Designing a nanobody against a CUE domain-containing protein

The target is a CUE domain-containing protein from Adineta steineri, possibly a single domain of it: MSTNEQQQNTEQLNMLKERFPHINENKLTRVLQRHDGDFDKVCARLNQREARCNKWESLETRFGPAITTLQQENPSIQSFKRFRLLKIMERFEGDLEKVNEFLQKS

The starting nanobody, numbered sequentially along its chain, is: QVQLVESGGGLVRPGGSLRLSCAASGSIDRFAFMGWYRQAPGKQRELVARITNFGGKRYADSVKGRFTISRDNAKNAVYLQMNSLKPEDTAVYYCNAIHYKDFDLGYWGQGTQVTVSS

Computed backbone of the complex, before any changes:
């Protein structure tokens, strides 16, 4: 690795640390290396991860209690993966009859 | 495989404080969420607090203002500071982590007992 590449990678890592202060520096280093020092691509990937987390939190807030109740009342649904159930609840806008009917066909 | 190890539980009087720790066997950046759940005898396991990889925090209504979740990236650990403890906080507290690539891939610790009694 040349000196210019080393200096550029250090500068990009510092920018990533400022932009993503909650991500471990070793992880930022590995992601930057995995994408060949492409700062914009790394930022896009990390922003996408954050958006997925925010979406999950939103879905869990809106539909989590209803899913818990549905699974308690319907043992056949207890084995379904929770994130999948959250997405199905979103698809049918929380309509438990439609959700249950869809899951029975699965 | 990922191991989550809880510590910091114990017996405390009402109004007291405890700090729970959850140490992961590797980098916590791999988890979209880490958090604490609790289960009292005869009750369902319930969310207490959750933190995202990007620092977003969520608390159960029953603990807001009394409990604080935080994380330490260098130590790969998540903490729960519990203040103003009440008898109803008595439970086994479990650390949980959910992988960022698969939100249905989760890990649980073995739990640590918290007992709040006069």
């Amino acid at each position: 690795m040349s000196t210019n590449e080393q200096q550029q990678n250090t500068e990009q890592l510092n920018m990533l640390k400022e932009r993503f202060p909650h991500i471990n520096e070793n992880k930022l280093t590995r992601v930057l290396q995995r994408h060949d020092g492409d700062f914009d691509k790394v930022c896009a990937r990390l922003n996408q991860r954050e958006a997925r987390c925010n979406k999950w939190e939103s879905l869990e807030t809106r539909f989590g209690p209803a899913i818990t109740t549905l699974q308690q009342e319907n043992p056949s649904i207890q084995s379904f993966k929770r994130f999948r159930l959250l997405k199905i609840m979103e698809r049918f806008e929380g309509d438990l009859e439609k959700v249950n009917e869809f899951l029975q066909k699965s | 495989q990922v191991q989550l190890v809880e510590s910091g539980g114990g017996l405390v009087r009402p109004g007291g404080s405890l700090r729970l720790s959850c140490a992961a066997s590797g980098s916590i950046d791999r988890f979209a969420f880490m958090g604490w759940y609790r289960q009292a005898p005869g009750k369902q396991r319930e969310l207490v607090a959750r933190i995202t990889n990007f620092g977003g925090k969520r608390y159960a209504d029953s603990v807001k203002g009394r409990f604080t979740i935080s994380r330490d990236n260098a130590k790969n650990a998540v903490y729960l500071q519990m203040n103003s403890l009440k008898p109803e906080d008595t439970a086994v507290y479990y650390c949980n982590a959910i992988h960022y690539k698969d939100f249905d891939l989760g890990y649980w610790g073995q739990g640590t007992q918290v007992t709040v009694s006069s």

All structures and binding outcomes here are computed predictions, and none has been checked by experiment.

Problem: The first candidate carries F54D, in the binder's CDR2. How does it compare with the starting design?

Solution: Predicted binding is reduced. The binder's F54 lies against target F20, I23, R49 and E50, while the aspartate version cannot be placed reliably. A short, charged side chain is probably a poor substitute for a ring covering hydrophobic surface. The starting design remains the current lead.

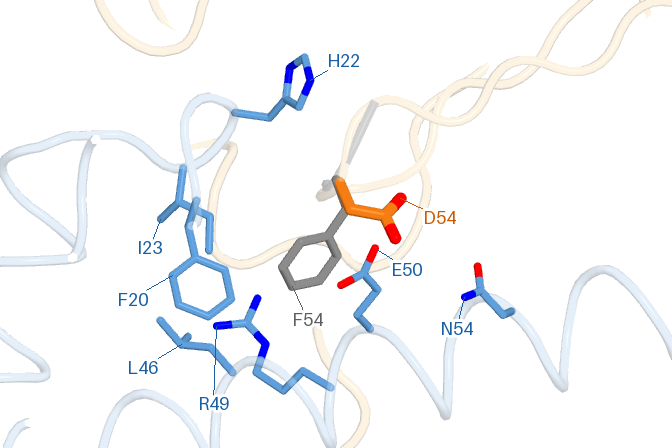
F54D laid onto the earlier pose near target F20, I23, R49 and E50, with the old side chain gray, the new one orange and target residues blue. Only one of the repeated predictions is pictured each time, with dashes for its possible hydrogen bonds; only those that persist from model to model count as bonds in the text.

Problem: What happens with F54H at the same position?

Solution: The calculation strongly disfavors it, and yields no dependable pose. Histidine keeps a flat ring, but a smaller and more polar one. Ring shape alone appears insufficient beside target F20 and I23.

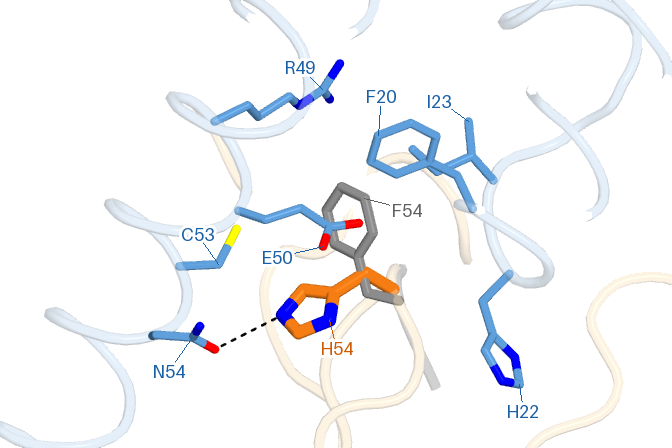
F54H beside target F20, I23, R49 and E50.

Problem: How does Y100V, in the binder's CDR3, fare?

Solution: Predicted binding is greatly reduced. Y100 rests on target R49, and its backbone hydrogen-bonds to target R52. With valine, the placement becomes uncertain. An aromatic ring can lie along an arginine side chain, whereas short, branched valine probably lacks the reach.

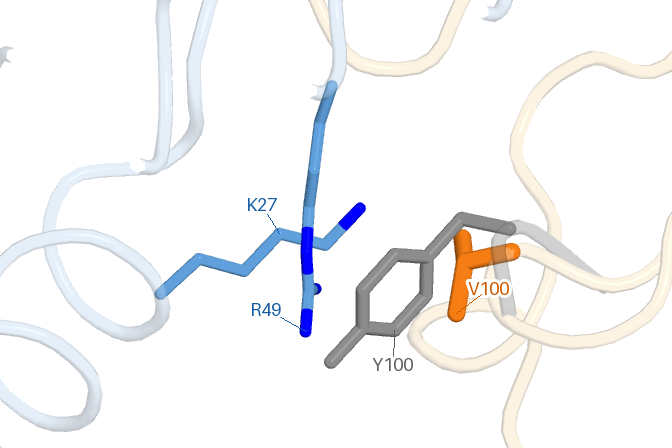
Y100V with target K27 and R49.

Problem: What does the charge reversal R58E do in the binder's CDR2?

Solution: It is disfavored by the calculation. The binder's R58 forms a salt bridge with target E57 and a hydrogen bond with target T61. The candidate has no trustworthy pose, but glutamate would be expected to lose that bridge and repel E57.

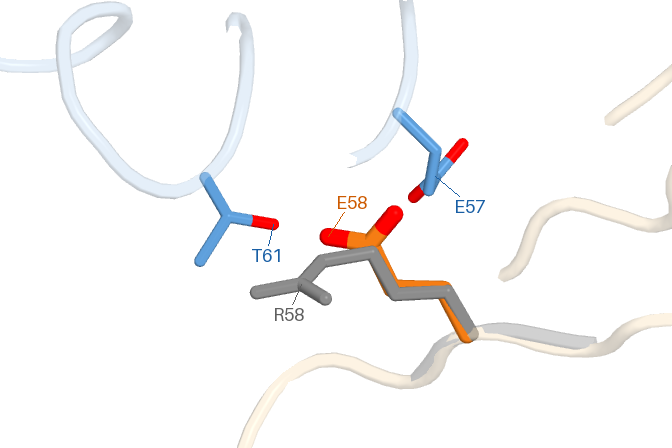
R58E laid onto the earlier pose, with target E57 and T61.

Problem: How does the calculation judge F33K, in the binder's CDR1?

Solution: Predicted binding is reduced. F33 sits against target C53 and W56, a largely nonpolar patch of helix, and the lysine version finds no convincing placement. A flexible, charged chain likely covers this patch less well than a ring.

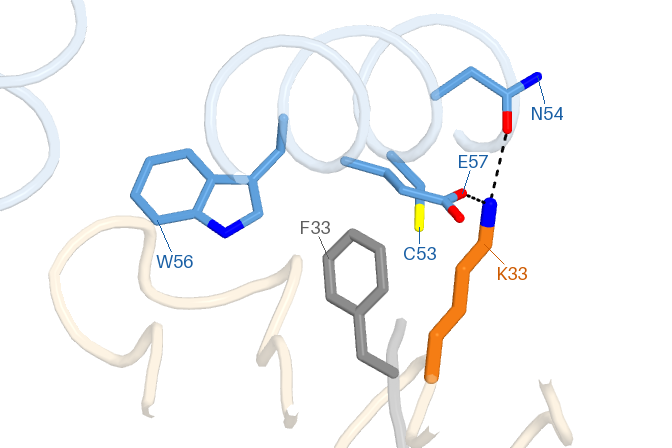
F33K near target C53, W56 and E57.

Problem: What results from D29E/F54D, which changes both CDR1 and CDR2?

Solution: The pair is disfavored by the calculation, and its pose is unresolved. In the current lead, D29 touches target I23, N24 and K27, hydrogen-bonds to the N24 backbone and uses its own backbone to bond with target R49. Glutamate keeps the charge but adds length. Since F54D is disfavored alone, this says little about D29E.

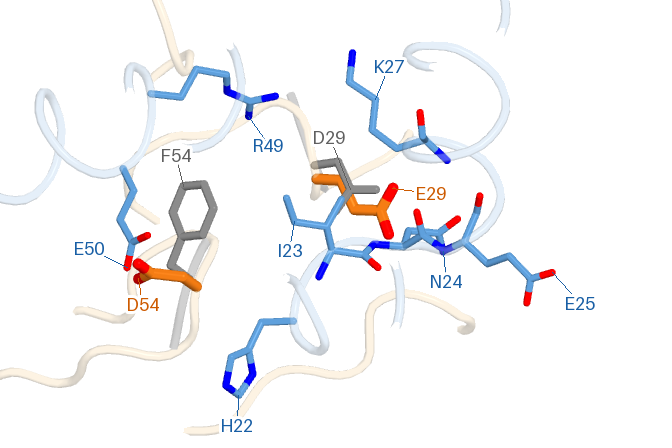
D29E/F54D laid onto the earlier pose, near target I23, N24, K27 and R49.

Problem: What is the effect of K101I, in the binder's CDR3?

Solution: Predicted binding is reduced, and no reliable pose emerges. K101 only grazes target R52, so its contacts do not explain the loss. A branched, hydrophobic residue may alter the shape of the loop.

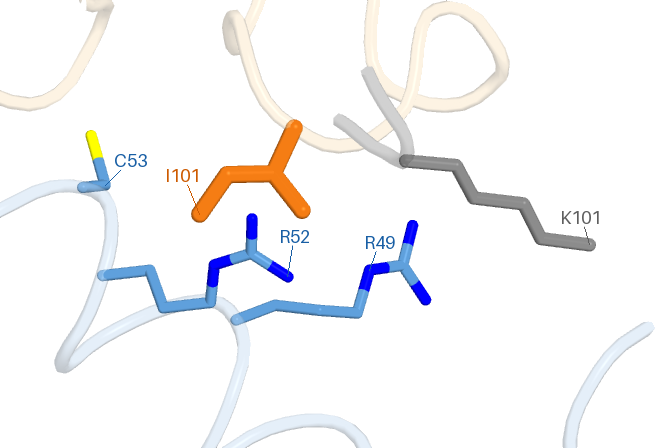
K101I near target R49, R52 and C53.

Problem: How do two serines, D29S/N53S, fare in CDR1 and CDR2?

Solution: The calculation disfavors this candidate and cannot position it with confidence. The binder's N53 only brushes target H22, I23 and R49, whereas D29 is closely engaged around target N24. Shortening D29 and removing its charge is a plausible cause, but the mutations are not separated.

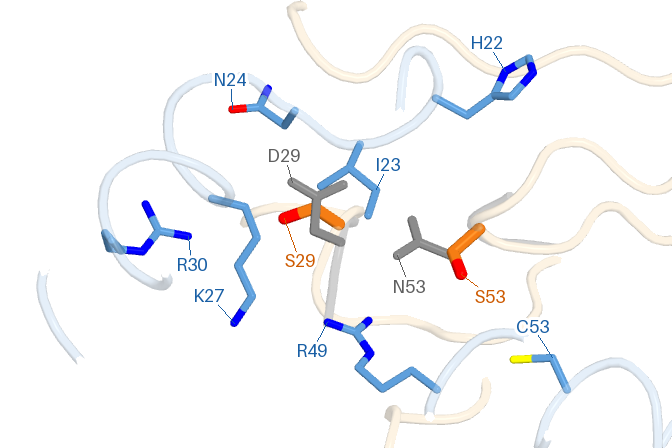
D29S/N53S laid onto the earlier pose, near target H22, I23, N24, K27 and R49.

Problem: What does the binder's F54Q do?

Solution: Predicted binding is reduced, with the placement left in doubt. Glutamine is uncharged and fairly long, yet offers target F20 and I23 a polar amide. Together with aspartate and histidine, it suggests that this site prefers a nonpolar surface.

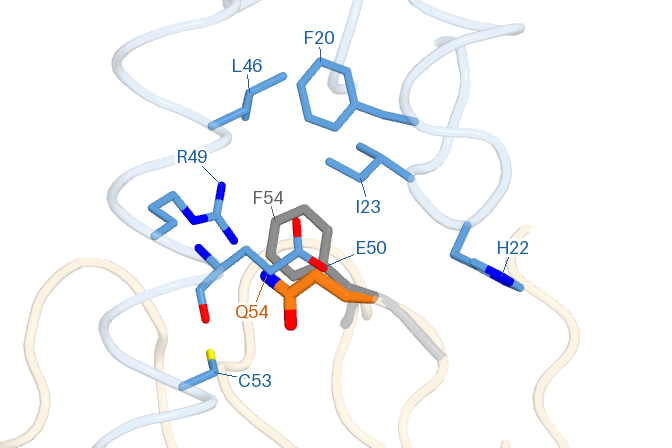
F54Q laid onto the earlier pose, with target F20, I23, R49 and E50.

Problem: How does the binder's R58L compare with the current lead?

Solution: It is disfavored by the calculation, and its pose is uncertain. Leucine would not repel target E57, but can form neither the salt bridge nor the hydrogen bond to target T61. Arginine's own interactions therefore seem to matter.

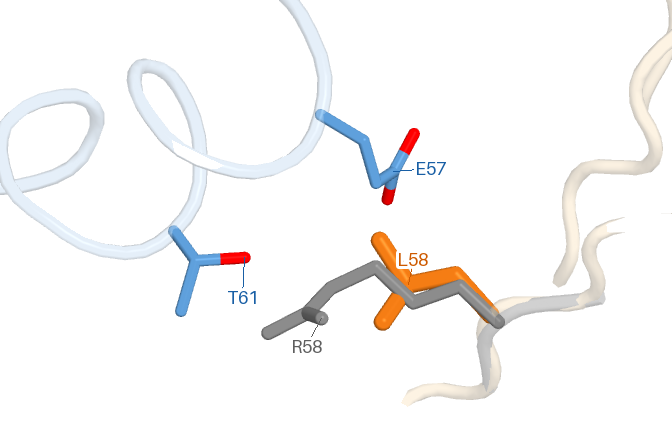
R58L laid onto the earlier pose, with target E57 and T61.

Problem: What comes of G55A/R58E, both in the binder's CDR2?

Solution: Predicted binding is reduced, and no dependable pose is found. G55 makes only glancing contact with target H22. Placing an acid opposite target E57 is already disfavored alone, so the effect of the alanine remains unknown.

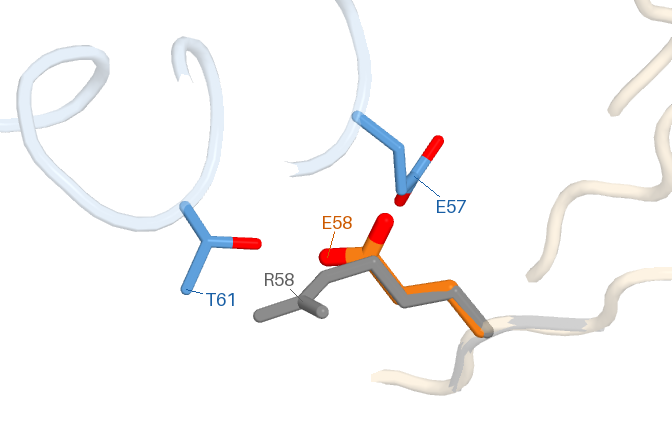
R58E from this candidate laid onto the earlier pose, with target E57 and T61.

Problem: What about two asparagines in the binder, D29N/R58N?

Solution: The calculation disfavors them and gives no firm placement. N29 keeps aspartate's shape but loses its charge near target K27, while N58 is uncharged and probably too short to bridge target E57 and T61. Either could contribute.

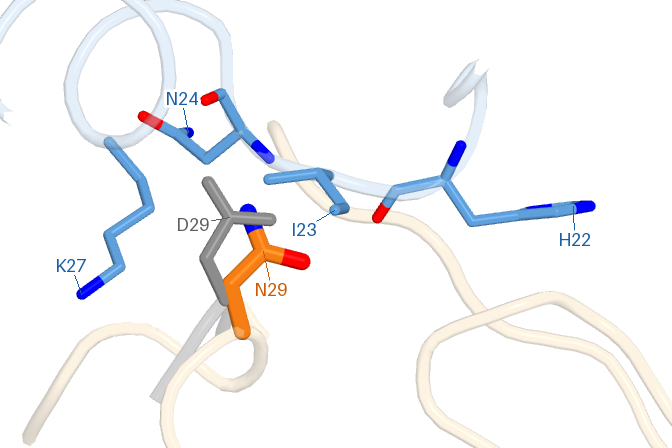
D29N from this candidate, with target H22, I23, N24 and K27.

Problem: How does F54Y/K101M, spanning CDR2 and CDR3, fare?

Solution: Predicted binding is reduced, again without a reliable pose. Tyrosine adds a hydroxyl to the ring that faces target F20 and I23, and methionine removes the charge near target R52. Other substitutions at both positions are disfavored alone, so neither mutation can be singled out.

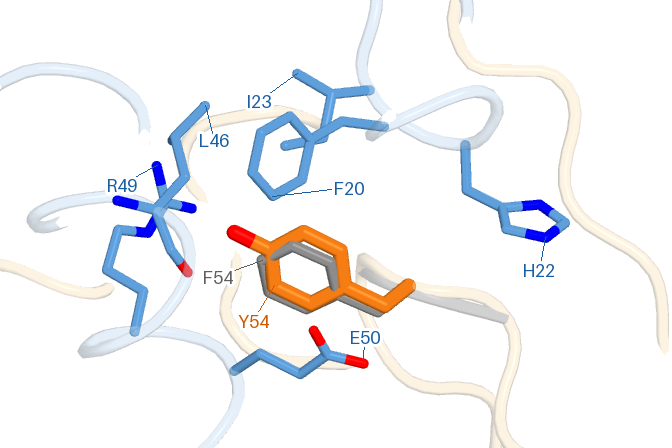
F54Y from this candidate laid onto the earlier pose, near target F20, I23, R49 and E50.

Problem: What is the effect of D104S, in the binder's CDR3?

Solution: Predicted binding is greatly improved, and this candidate becomes the current lead. D104 lies against target K81 and F83 and hydrogen-bonds to the backbone of R82 and F83, whereas S104 only skims R82.

The pose shifts as well. The binder's R50 gains packing against target E57 and a hydrogen bond to T61, and its F33 trades target C53 for E60. Its D29 loses packing with target N24 and the backbone bond to R49. The aspartate may have held the binder in a poorer overall position, so a residue with good local contacts can still be worth replacing.

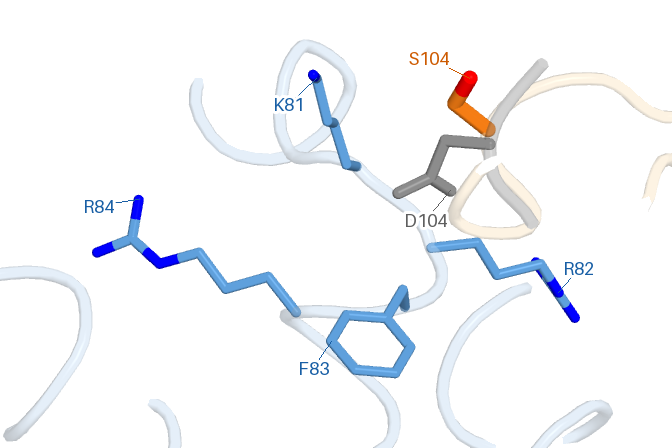
D104S beside target K81, R82, F83 and R84.

Problem: Building on D104S, what does N53A/S104P do?

Solution: The calculation strongly disfavors it. The binder adopts a different pose, in which A53 meets target L96, whereas N53 had lightly touched target H22. P104 has no consistent contact. Proline restricts the backbone and may distort CDR3, though this pair alone cannot establish the cause. The current lead keeps N53 and S104.

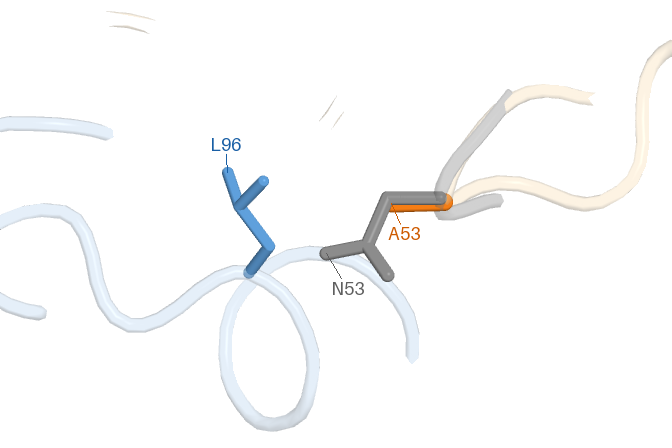
N53A beside target L96, with the old binder laid onto the new pose.

Problem: How does G56R/Y100W, in CDR2 and CDR3, compare with the current lead?

Solution: Predicted binding is improved, and both mutations are carried forward. The binder's G56 has no lasting contact, but R56 forms a salt bridge with target E57, lies against target N54, and hydrogen-bonds to the N54 backbone and to target S58. W100 keeps tyrosine's contact with target R49 and extends to target C53. Added positive charge and a broader ring both seem suited to this helix, but their shares of the gain are unknown.

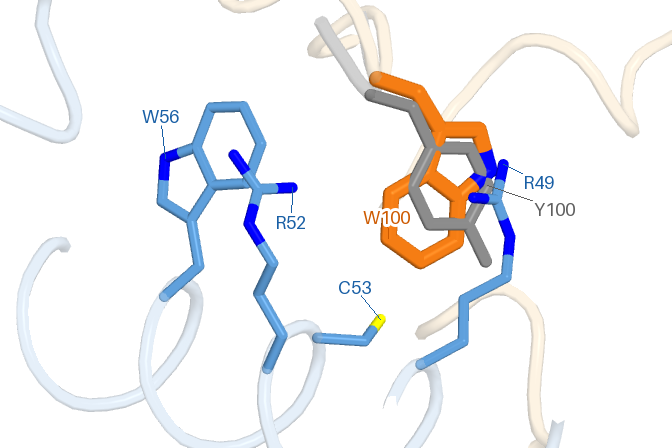
Y100W from this candidate, with target R49, R52, C53 and W56.

Problem: What happens on adding G106P, in the binder's CDR3?

Solution: It is favored by the calculation and joins the current lead. Glycine makes no regular contact here, while proline rests against target R82, and the binder's S104 gains a backbone hydrogen bond to target Q71. Proline probably adds contact surface while steadying the loop in a useful shape.

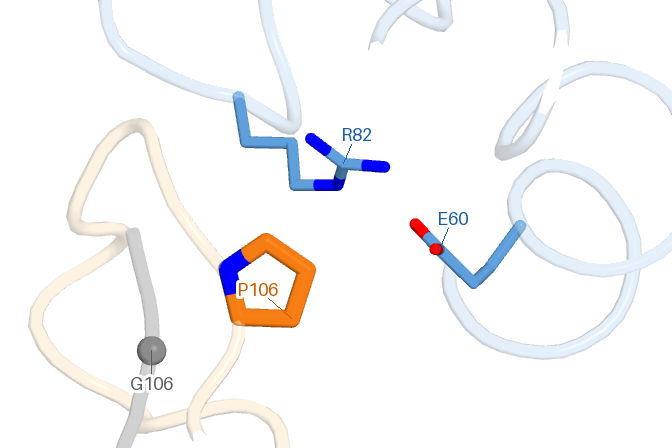
G106P with target E60 and R82.

Problem: What does the binder's N53A do on its own?

Solution: Predicted binding is essentially unchanged, so N53 stays. Asparagine and alanine both make only faint contact with target H22, I23 and C53. This points to S104P as the likelier problem in N53A/S104P, although the current lead has changed since then.

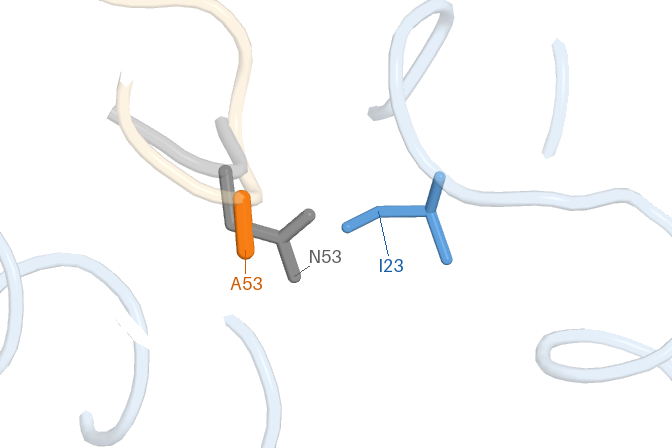
N53A beside target I23.

The best design overall carries G56R/Y100W/D104S/G106P. Its predicted binding is greatly improved over the start, and its interface is modelled with confidence. Its sequence is: QVQLVESGGGLVRPGGSLRLSCAASGSIDRFAFMGWYRQAPGKQRELVARITNFGRKRYADSVKGRFTISRDNAKNAVYLQMNSLKPEDTAVYYCNAIHWKDFSLPYWGQGTQVTVSS

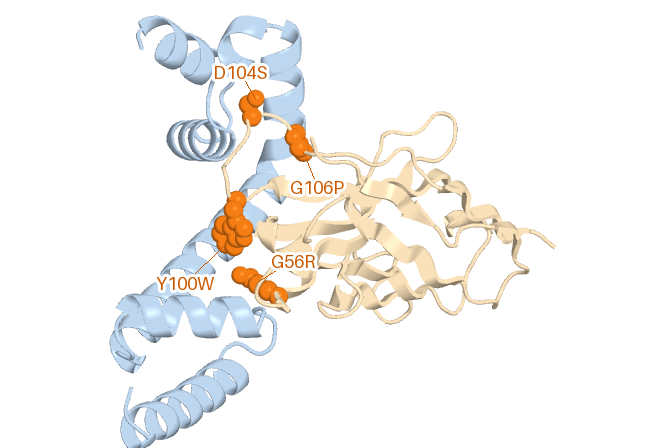
The whole final complex, with the target pale blue, the binder pale orange and the side chains that differ from the start as orange spheres.

What does this target want from a binder? The predictions favor nonpolar and aromatic cover along the helix running through target R49, C53 and W56, and on neighboring F20 and I23. That means phenylalanine at binder positions 33 and 54 and a large aromatic at 100, with binder A32 and I98 also meeting W56. They favor arginines facing target E57 and T61, supplied by binder R50 and R58. The binder's R56 accompanies a predicted gain, but in the final model it retains only its packing against target N54.

Near the target's K81 to F83 stretch, the predictions favor serine at binder position 104 and proline at 106. In the final model, binder S104 reaches target Q71 and Q78, while binder D102 makes the backbone hydrogen bonds to R82 and F83 that D104 once made.

The calculations argue against polar or charged replacements for binder F54, lysine at 33, valine at 100, isoleucine at 101, loss of the arginine at 58 and, less certainly, proline at 104. Binder position 53 tolerates alanine, while D29, changed only alongside other mutations, remains an open question.